The binder covers a mostly helical surface of the DUF4259 domain-containing protein from Limnoglobus roseus, where aromatic and aliphatic side chains lie among charged ones. Every structure and outcome here is computed, so any effect on binding is a prediction and not a measurement.

Target sequence: MGSWGPEPWANDTASDWYDDLFEQTGFARRVEEAMRLDVSGDEETVRAAAYLVVVLARGTVWPGDRRAVLELAASKLQEMLDREDELDLPDHHLDRVREELQVLRDRLAGGRG

Starting nanobody: QVQLVESGGGLVQAGGSLRLSCAASESSFELILVGWFRQAPGPEREFVATIVVEFGIAYYRNSVKGRFTISRDNAKNTVYLQMNNMKPEDTAVYYCAAIALPKGNLDIVYLYWGQGTQVTVSS

A model of the two together, with the target as the first chain:
């Protein structure tokens, strides 16, 4: 087993796990499809999908266009905040959305290259 | 040190049921995504089911849909795989695997595998 960095995906065992998950489940595609749902009708599903992007779309883990999926997640979380009166979200849910959105924005800012 | 503790494997007759459990040994980690995989003699490890723990959203391999159900117990931070109408081809070592992070830290993600539990379905 080799290791080539401090990140949890930077070793043979972790890389094999991520490959199995994404290949066998269509996981990235399913998450991206869920994020494109209308927040007014599917808020919980959109929120769950965006959260998985926050946790998993880092380094080389996410297959495909990592910047695009980060931008999509950020746009959907921002939409929830913009429509908070319509969605009637509790304050502590909104606080968590703001925290997650900040993480996404920091990664987009750091990944401009 | 987090260990995933699997339980519930064993011998069952075809058509019968078993319930597998997967729990973290330590509560300082939040389980984000838990999956069950199985390995029969020979071929590669096979995905069975996964659940997004916080939201309860589940995904299944097609061959087990309608027969297997993955679920969580919020109070116990435990994930279950209920396996109904079992068939001989379900015979395998079942592994749970989890993506976890320390509570309060979204920047650190860990991957854990359980030790595996044998499930044998006799005809």
């Amino acid at each position: 087993m080799g290791s080539w960095g401090p990140e949890p995906w930077a070793n043979d065992t972790a890389s094999d796990w991520y490959d199995d998950l994404f290949e066998q489940t269509g996981f990235a595609r399913r998450v991206e499809e869920a994020m494109r749902l209308d927040v007014s009708g599917d808020e919980e599903t959109v929120r769950a999908a965006a959260y998985l992007v926050v946790v998993l779309a880092r380094g080389t883990v996410w297959p495909g266009d990592r910047r695009a999926v980060l931008e999509l997640a950020a746009s959907k979380l921002q939409e929830m905040l913009d429509r908070e009166d319509e969605l009637d979200l509790p304050d502590h849910h909104l606080d968590r959305v703001r925290e997650e959105l900040q993480v996404l924005r920091d990664r987009l800012a750091g990944g401009r290259g | 040190q987090v260990q995933l503790v699997e339980s519930g494997g064993g011998l069952v007759q075809a058509g019968g049921s078993l319930r597998l459990s997967c729990a973290a040994s330590e509560s300082s980690f939040e389980l984000i995504l838990v999956g069950w995989f199985r390995q029969a003699p020979g071929p590669e490890r096979e995905f069975v089911a996964t659940i997004v723990v916080e939201f309860g959203i589940a995904y299944y391999r097609n061959s087990v849909k309608g027969r297997f159900t993955i679920s969580r117990d919020n109070a116990k931070n435990t994930v279950y795989l209920q396996m109904n109408n079992m068939k001989p081809e379900d015979t395998a070592v079942y592994y749970c695997a989890a993506i976890a992070l320390p509570k309060g830290n979204l920047d650190i993600v860990y991957l854990y595998w359980g030790q595996g539990t044998q499930v044998t379905v006799s005809s």

Numbering runs sequentially along each chain, not by an antibody scheme. At the start, the nanobody's three binding loops (CDR1, CDR2 and CDR3) and part of its framework meet target residues including Trp17, Tyr51, Leu52 and Val55. All edits are to the binder, each variant being built on the best design so far and compared with it.

## Variant 1

What does L33F do in CDR1?

Result: The variant ranks worse. Leu33 rests against the target's Trp17, but with phenylalanine no reliable complex is predicted. The rigid ring may not fit where the branched chain does.

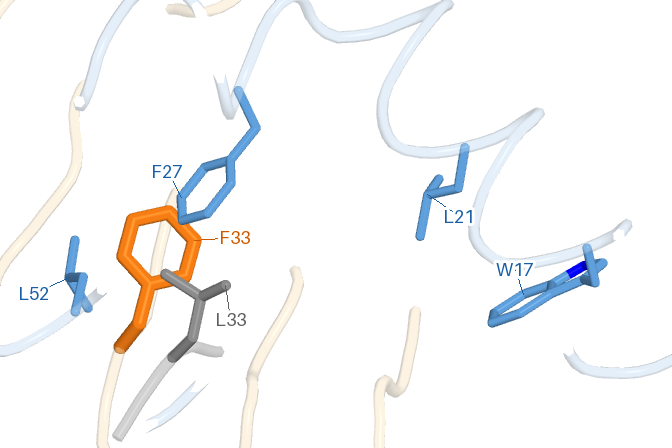
L33F near target Trp17, Phe27 and Leu52, with the old side chain gray, the new one orange and target residues blue. These views use one predicted model apiece and draw its polar contacts as dashes; the text follows the consensus of the predictions, so the two can differ.

## Variant 2

How do I32A in CDR1 and V109K in CDR3 fare together?

Result: The predicted effect is negative. Ile32 lies against the target's Tyr51 and Val55, while Val109 grazes Pro8, Val55 and Arg58. The variant's placement is uncertain. Lost hydrophobic surface or a positive charge near target Arg58 could be responsible.

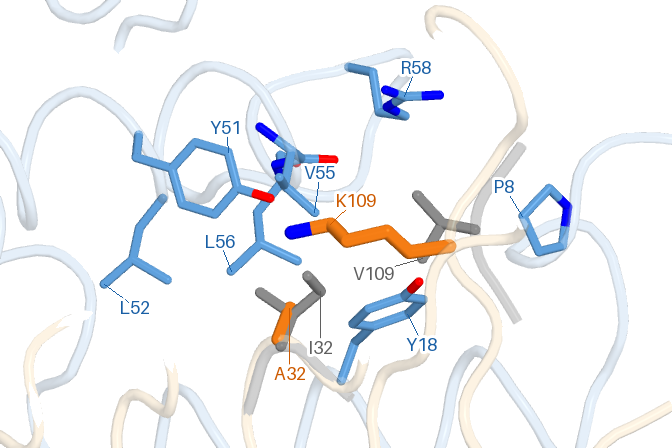
I32A and V109K laid onto the earlier design's pose, near target Tyr51, Val55 and Arg58.

## Variant 3

What follows from L111A in CDR3?

Result: It ranks better and is carried forward. Alanine keeps leucine's contact with the target's Ala14. Binder Leu33 now also reaches target Leu52, and binder Phe37 reaches Asp20, suggesting that less bulk lets the surfaces settle together.

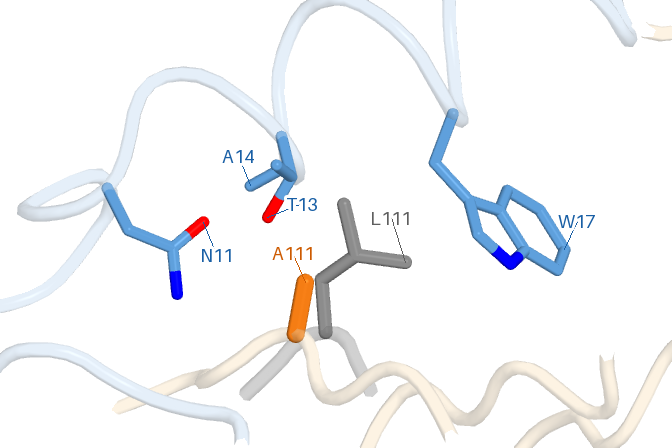
L111A beside target Thr13, Ala14 and Trp17.

## Variant 4

How does V109M affect the design?

Result: This variant ranks worse. Here Val109 contacts the target's Val55, and the longer methionine adds Tyr18, Leu56 and Arg58. That wider reach does not explain the outcome.

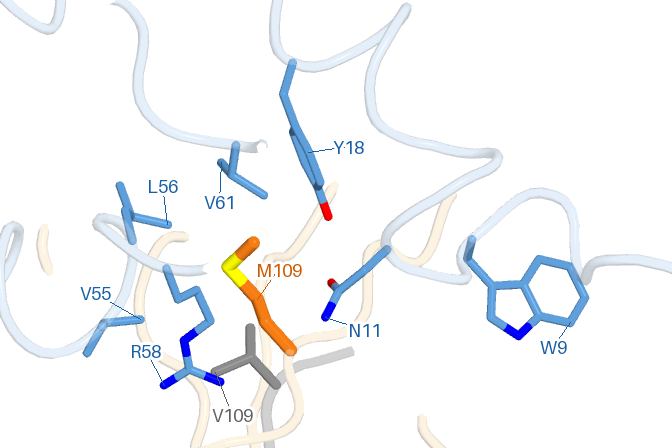
V109M among target Tyr18, Val55, Leu56 and Arg58.

## Variant 5

What comes of V52I in CDR2?

Result: The predicted effect is negative. Binder Val52 sits against the target's Tyr51 and Leu52. Isoleucine adds just one carbon, yet this variant has no dependable docked structure, so the cause is unclear.

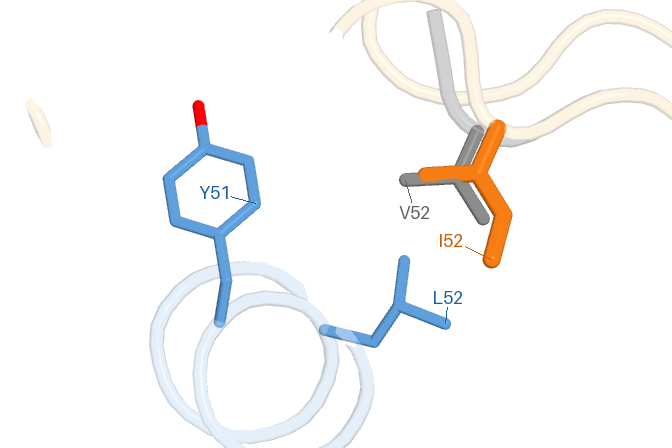
V52I beside target Tyr51 and Leu52.

## Variant 6

What happens with G35A, at the end of CDR1?

Result: The design ranks far worse. Gly35 only brushes the target's Trp17, and the alanine variant cannot be placed with confidence. Having no side chain, glycine may leave room that the target's ring needs.

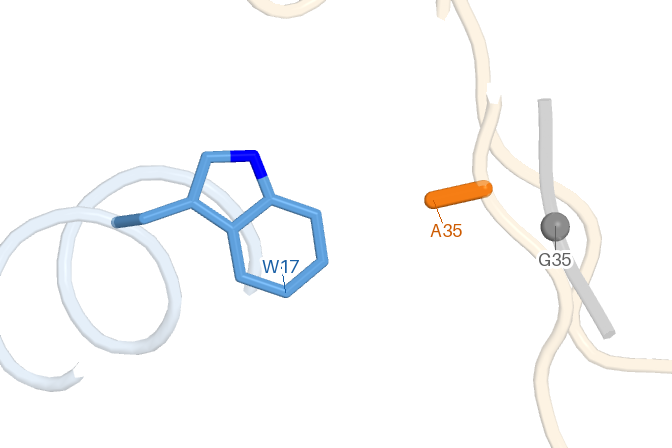
G35A next to target Trp17.

## Variant 7

What is the effect of L106W in CDR3?

Result: The predicted effect is positive, and Trp106 is kept. Leu106 offers a backbone hydrogen bond to the target's Arg58. Tryptophan retains it, adds another to Arg107 and hydrogen-bonds to Glu99. It also nestles against target Tyr51, Val54, Val55, Arg96, Glu99, Glu100 and Val103, while binder Glu54 gains contact with Tyr51. A broad ring bearing an NH donor plausibly suits this partly oily, partly charged patch.

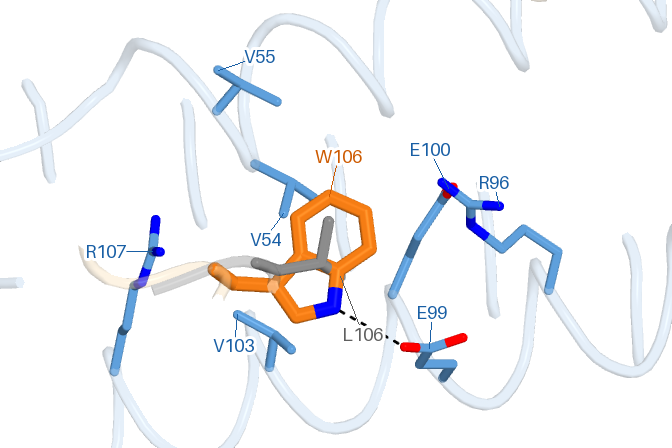
L106W among target Val54, Glu99, Glu100, Val103 and Arg107.

## Variant 8

How does CDR2 respond to V52Y with F55L?

Result: The pair ranks far worse. Binder Val52 contacts the target's Tyr51 and Leu52, and Phe55 spreads over Glu44, Arg47, Ala48 and Tyr51. No trustworthy complex emerges after the edits. Tyrosine may crowd its site, or leucine may cover too little of the helix.

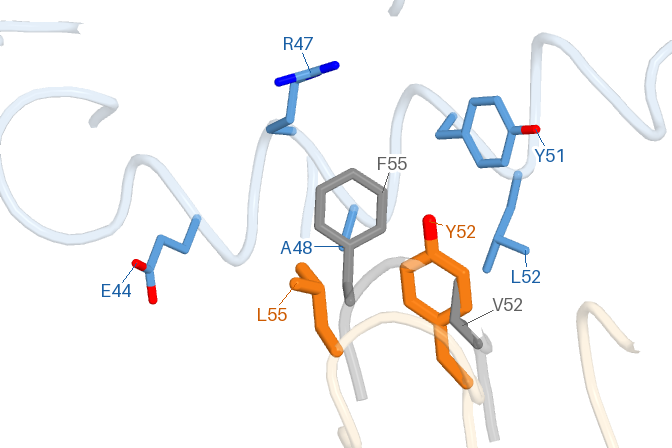
V52Y and F55L near target Arg47, Ala48, Tyr51 and Leu52.

## Variant 9

Where do I32Y and D107T leave the design?

Result: Their predicted effect is strongly negative. Beforehand, Ile32 meets the target's Tyr51 and Val55, and binder Asp107 makes a backbone hydrogen bond to Arg58. Afterward, the binding arrangement is uncertain. Either added bulk or the loss of a negative charge near target arginines might account for it.

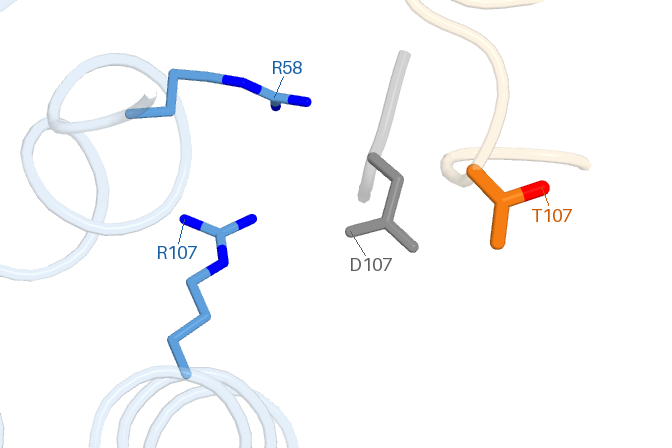
D107T laid onto the earlier design's pose, near target Arg58 and Arg107.

## Variant 10

What do L33K in CDR1 and Y110R in CDR3 bring?

Result: This design ranks far worse. Leu33 touches the target's Trp17 and Leu52, whereas Tyr110 has no consistent partner. The variant finds no convincing position on the target. Burying lysine's charge among hydrophobic residues is a likely cost, though the arginine may contribute.

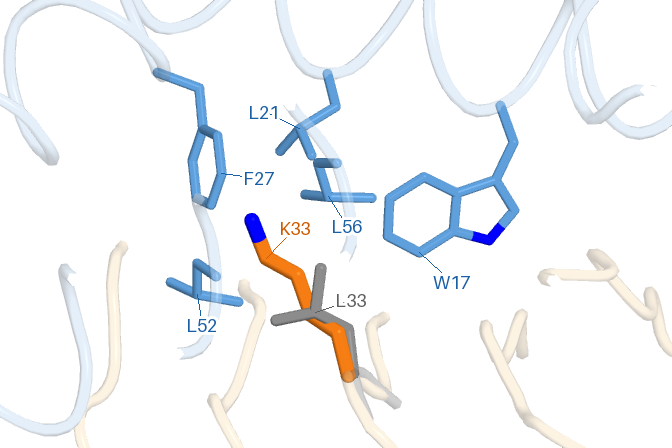
L33K laid onto the earlier design's pose, among target Trp17, Phe27 and Leu52.

## Variant 11

How do I57V in CDR2 and A98T in CDR3 perform?

Result: The predicted effect is negative. Valine gives up Ile57's light contact with the target's Glu44, Thr45 and Ala48. Threonine, like Ala98, only skims target Trp17, and binder Tyr110 picks up Glu7. These small shifts single out neither edit.

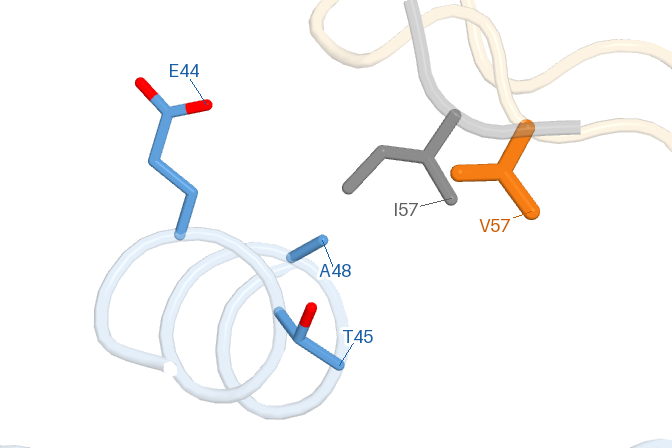
I57V near target Glu44, Thr45 and Ala48.

## Variant 12

What does W106M change?

Result: The variant ranks far worse. Methionine keeps the backbone hydrogen bonds and still touches the target's Val54, Glu100 and Val103. It loses Tyr51, Val55, Arg96 and Glu99, including the hydrogen bond there, and binder Val52 parts from Tyr51. A slender chain apparently cannot replace the ring.

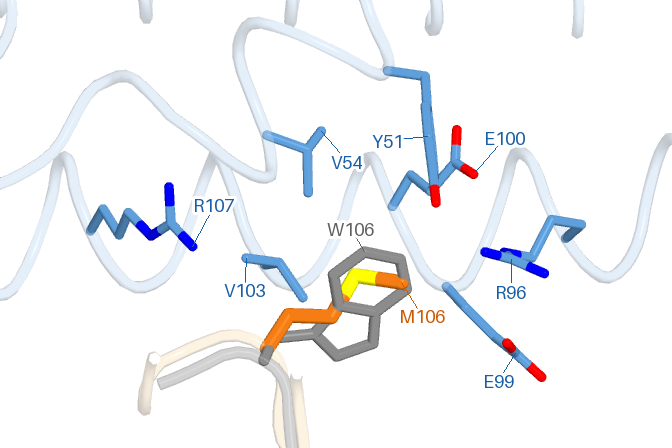
W106M among target Tyr51, Val54, Glu99 and Val103.

## Variant 13

How does W106I compare?

Result: Its predicted effect is strongly negative. Of tryptophan's contacts, isoleucine retains only the target's Val54 and Val55 and the backbone bond to Arg58. Binder Glu30 loses its salt bridge to target Arg96, and binder Val52 and Glu54 leave Tyr51. Hydrophobicity without reach seems insufficient here.

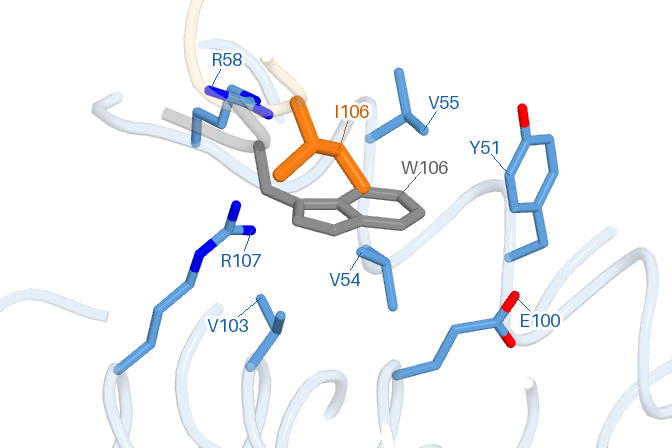
W106I near target Val54, Val55 and Arg58.

## Variant 14

What happens when T50I in CDR2 accompanies L101A in CDR3?

Result: Together they rank far worse. Thr50 hardly meets the target's Trp17, while isoleucine presses on Trp17 and Leu21. Alanine forfeits Leu101's contact with target Val55. Despite gains elsewhere, binder Phe37 loses Trp17, and Trp106 loses Val55 and its hydrogen bond to Glu99. Either edit could be unsettling these neighbors.

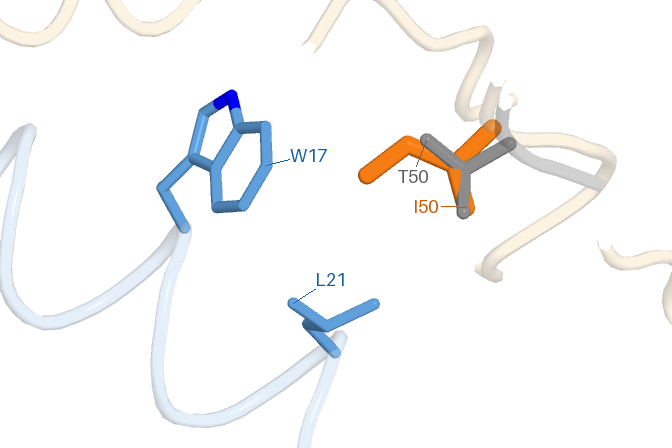
T50I beside target Trp17 and Leu21.

## Variant 15

What is predicted for L33F with W106R?

Result: The effect is strongly negative, and no reliable complex forms in the model. Leu33's fit against the target's Trp17 and Leu52 is altered along with tryptophan's extensive patch. L33F already ranks worse alone, and arginine would bring positive charge near target Arg58, Arg96 and Arg107, so both may contribute.

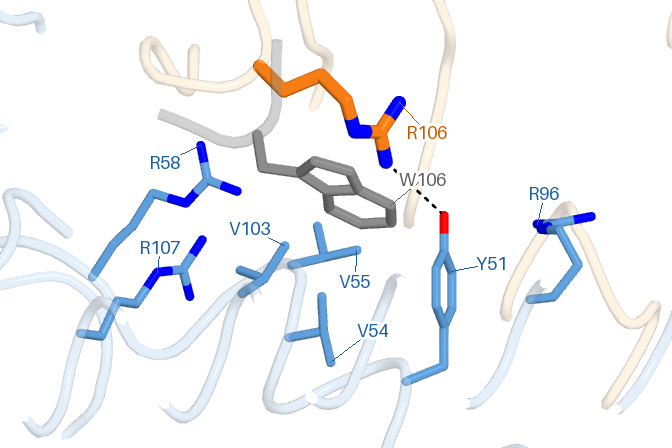
W106R near target Arg58, Arg96, Val103 and Arg107.

## Variant 16

What do V52I and V109M do in combination?

Result: The variant ranks far better, and both edits are carried forward. Ile52 keeps valine's contacts with the target's Tyr51 and Leu52. Met109 trades target Pro8 for Tyr18 while holding Val55 and Arg58. Binder Leu33 gains target Phe27, Phe47 gains Gln24, and Ala98 forms a backbone hydrogen bond to Trp17, although Ala111 leaves Ala14.

Each edit ranks worse alone in the earlier design with Leu106. Their value therefore appears to depend on each other, on Trp106, or on both.

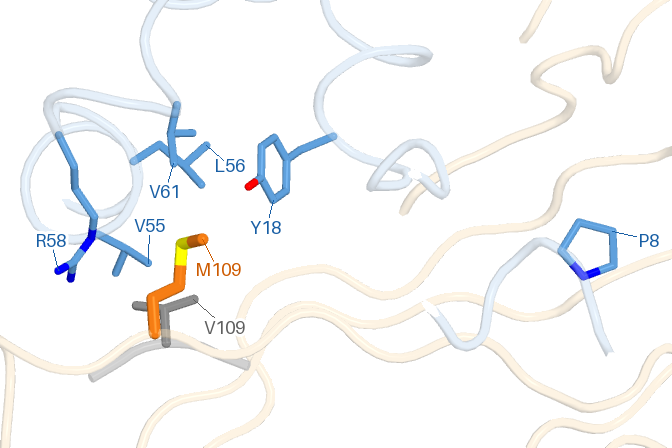
V109M near target Pro8, Tyr18, Val55 and Arg58.

## Variant 17

How does the design take A111H?

Result: It ranks far worse. Ala111 now touches the target's Tyr18. Histidine adds Ala14, Trp17 and a hydrogen bond to Tyr18, but backbone bonds from binder Ala98 to Trp17 and Arg45 to Gln24 disappear. Binder Lys65 also nears the like-charged target Arg30. As with leucine, bulk here may keep the rest from seating well.

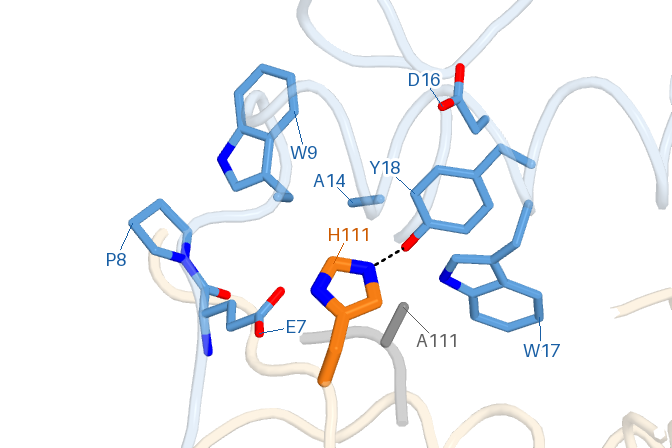
A111H beside target Ala14, Trp17 and Tyr18.

## Variant 18

What does L101F do in CDR3?

Result: The predicted effect is strongly negative. Phenylalanine keeps leucine's contact with the target's Val55 and adds Arg58. However, binder Leu33, Phe37 and Phe55 lose target Phe27, Leu21 and Glu44, respectively. The ring may shift the binder enough to loosen distant packing.

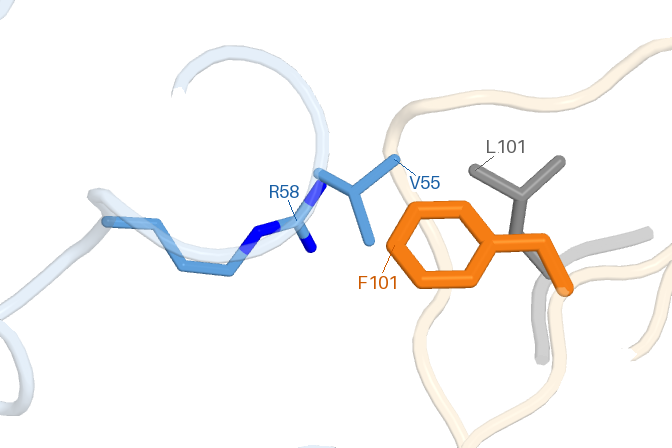
L101F beside target Val55 and Arg58.

## Variant 19

What is the outcome of A98S?

Result: The design ranks far worse. Ala98's backbone hydrogen bond to the target's Trp17 gives way to a faint touch. Binder Arg45 gains a salt bridge to target Asp16, but Phe37, Ile99 and Leu101 lose target Leu21, Leu56 and Val55, respectively. The hydroxyl may disturb the shape of CDR3.

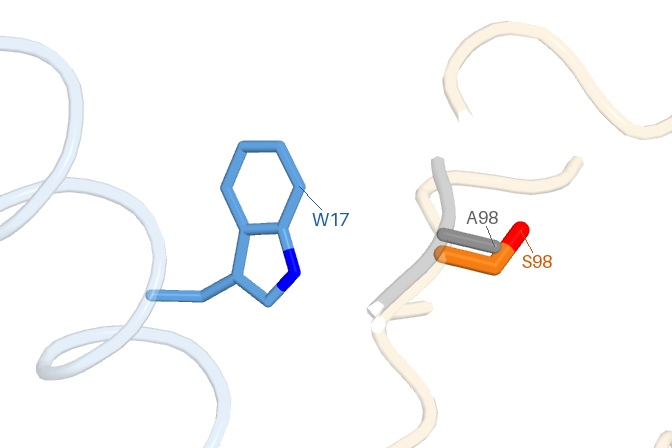
A98S next to target Trp17.

## What this target wants

The best design overall is variant 16, carrying V52I, L106W, V109M and L111A. It ranks far better than the start, and its interface is predicted with confidence.

Final sequence: QVQLVESGGGLVQAGGSLRLSCAASESSFELILVGWFRQAPGPEREFVATIIVEFGIAYYRNSVKGRFTISRDNAKNTVYLQMNNMKPEDTAVYYCAAIALPKGNWDIMYAYWGQGTQVTVSS

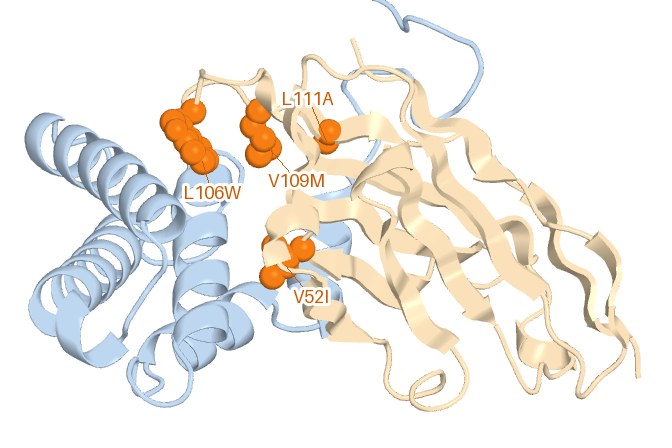
The whole final complex, with the target pale blue, the binder pale orange and side chains that differ from the start as orange spheres.

The predictions favor close hydrophobic coverage of two neighboring areas. Around the target's Trp17 and Tyr18 sit binder Leu33, Phe37, Ala97, Ile99 and Trp113, with small residues preferred at Gly35, Ala98 and Ala111. Over the target's Tyr51, Leu52 and Val55 lie the medium aliphatic side chains of binder Ile32, Ile52, Leu101 and Met109, along with aromatic Phe55. Ile52 and Met109 are favored only as a pair, in the design containing Trp106.

Binder position 106 shows the clearest preference: tryptophan, which spans hydrophobic and charged target residues and hydrogen-bonds to Glu99. Nearby, binder Glu30 and Asp107 form modelled salt bridges with target Arg96 and Arg107, though neither is tested alone.

The predictions argue against smaller side chains at binder position 106, extra bulk at 35 or 111, phenylalanine at 33 or 101, and a hydroxyl at 98. Less certainly, since those edits come in pairs, they disfavor positive charge in the hydrophobic areas. Added local contacts are a poor guide when they cost packing or backbone hydrogen bonds elsewhere.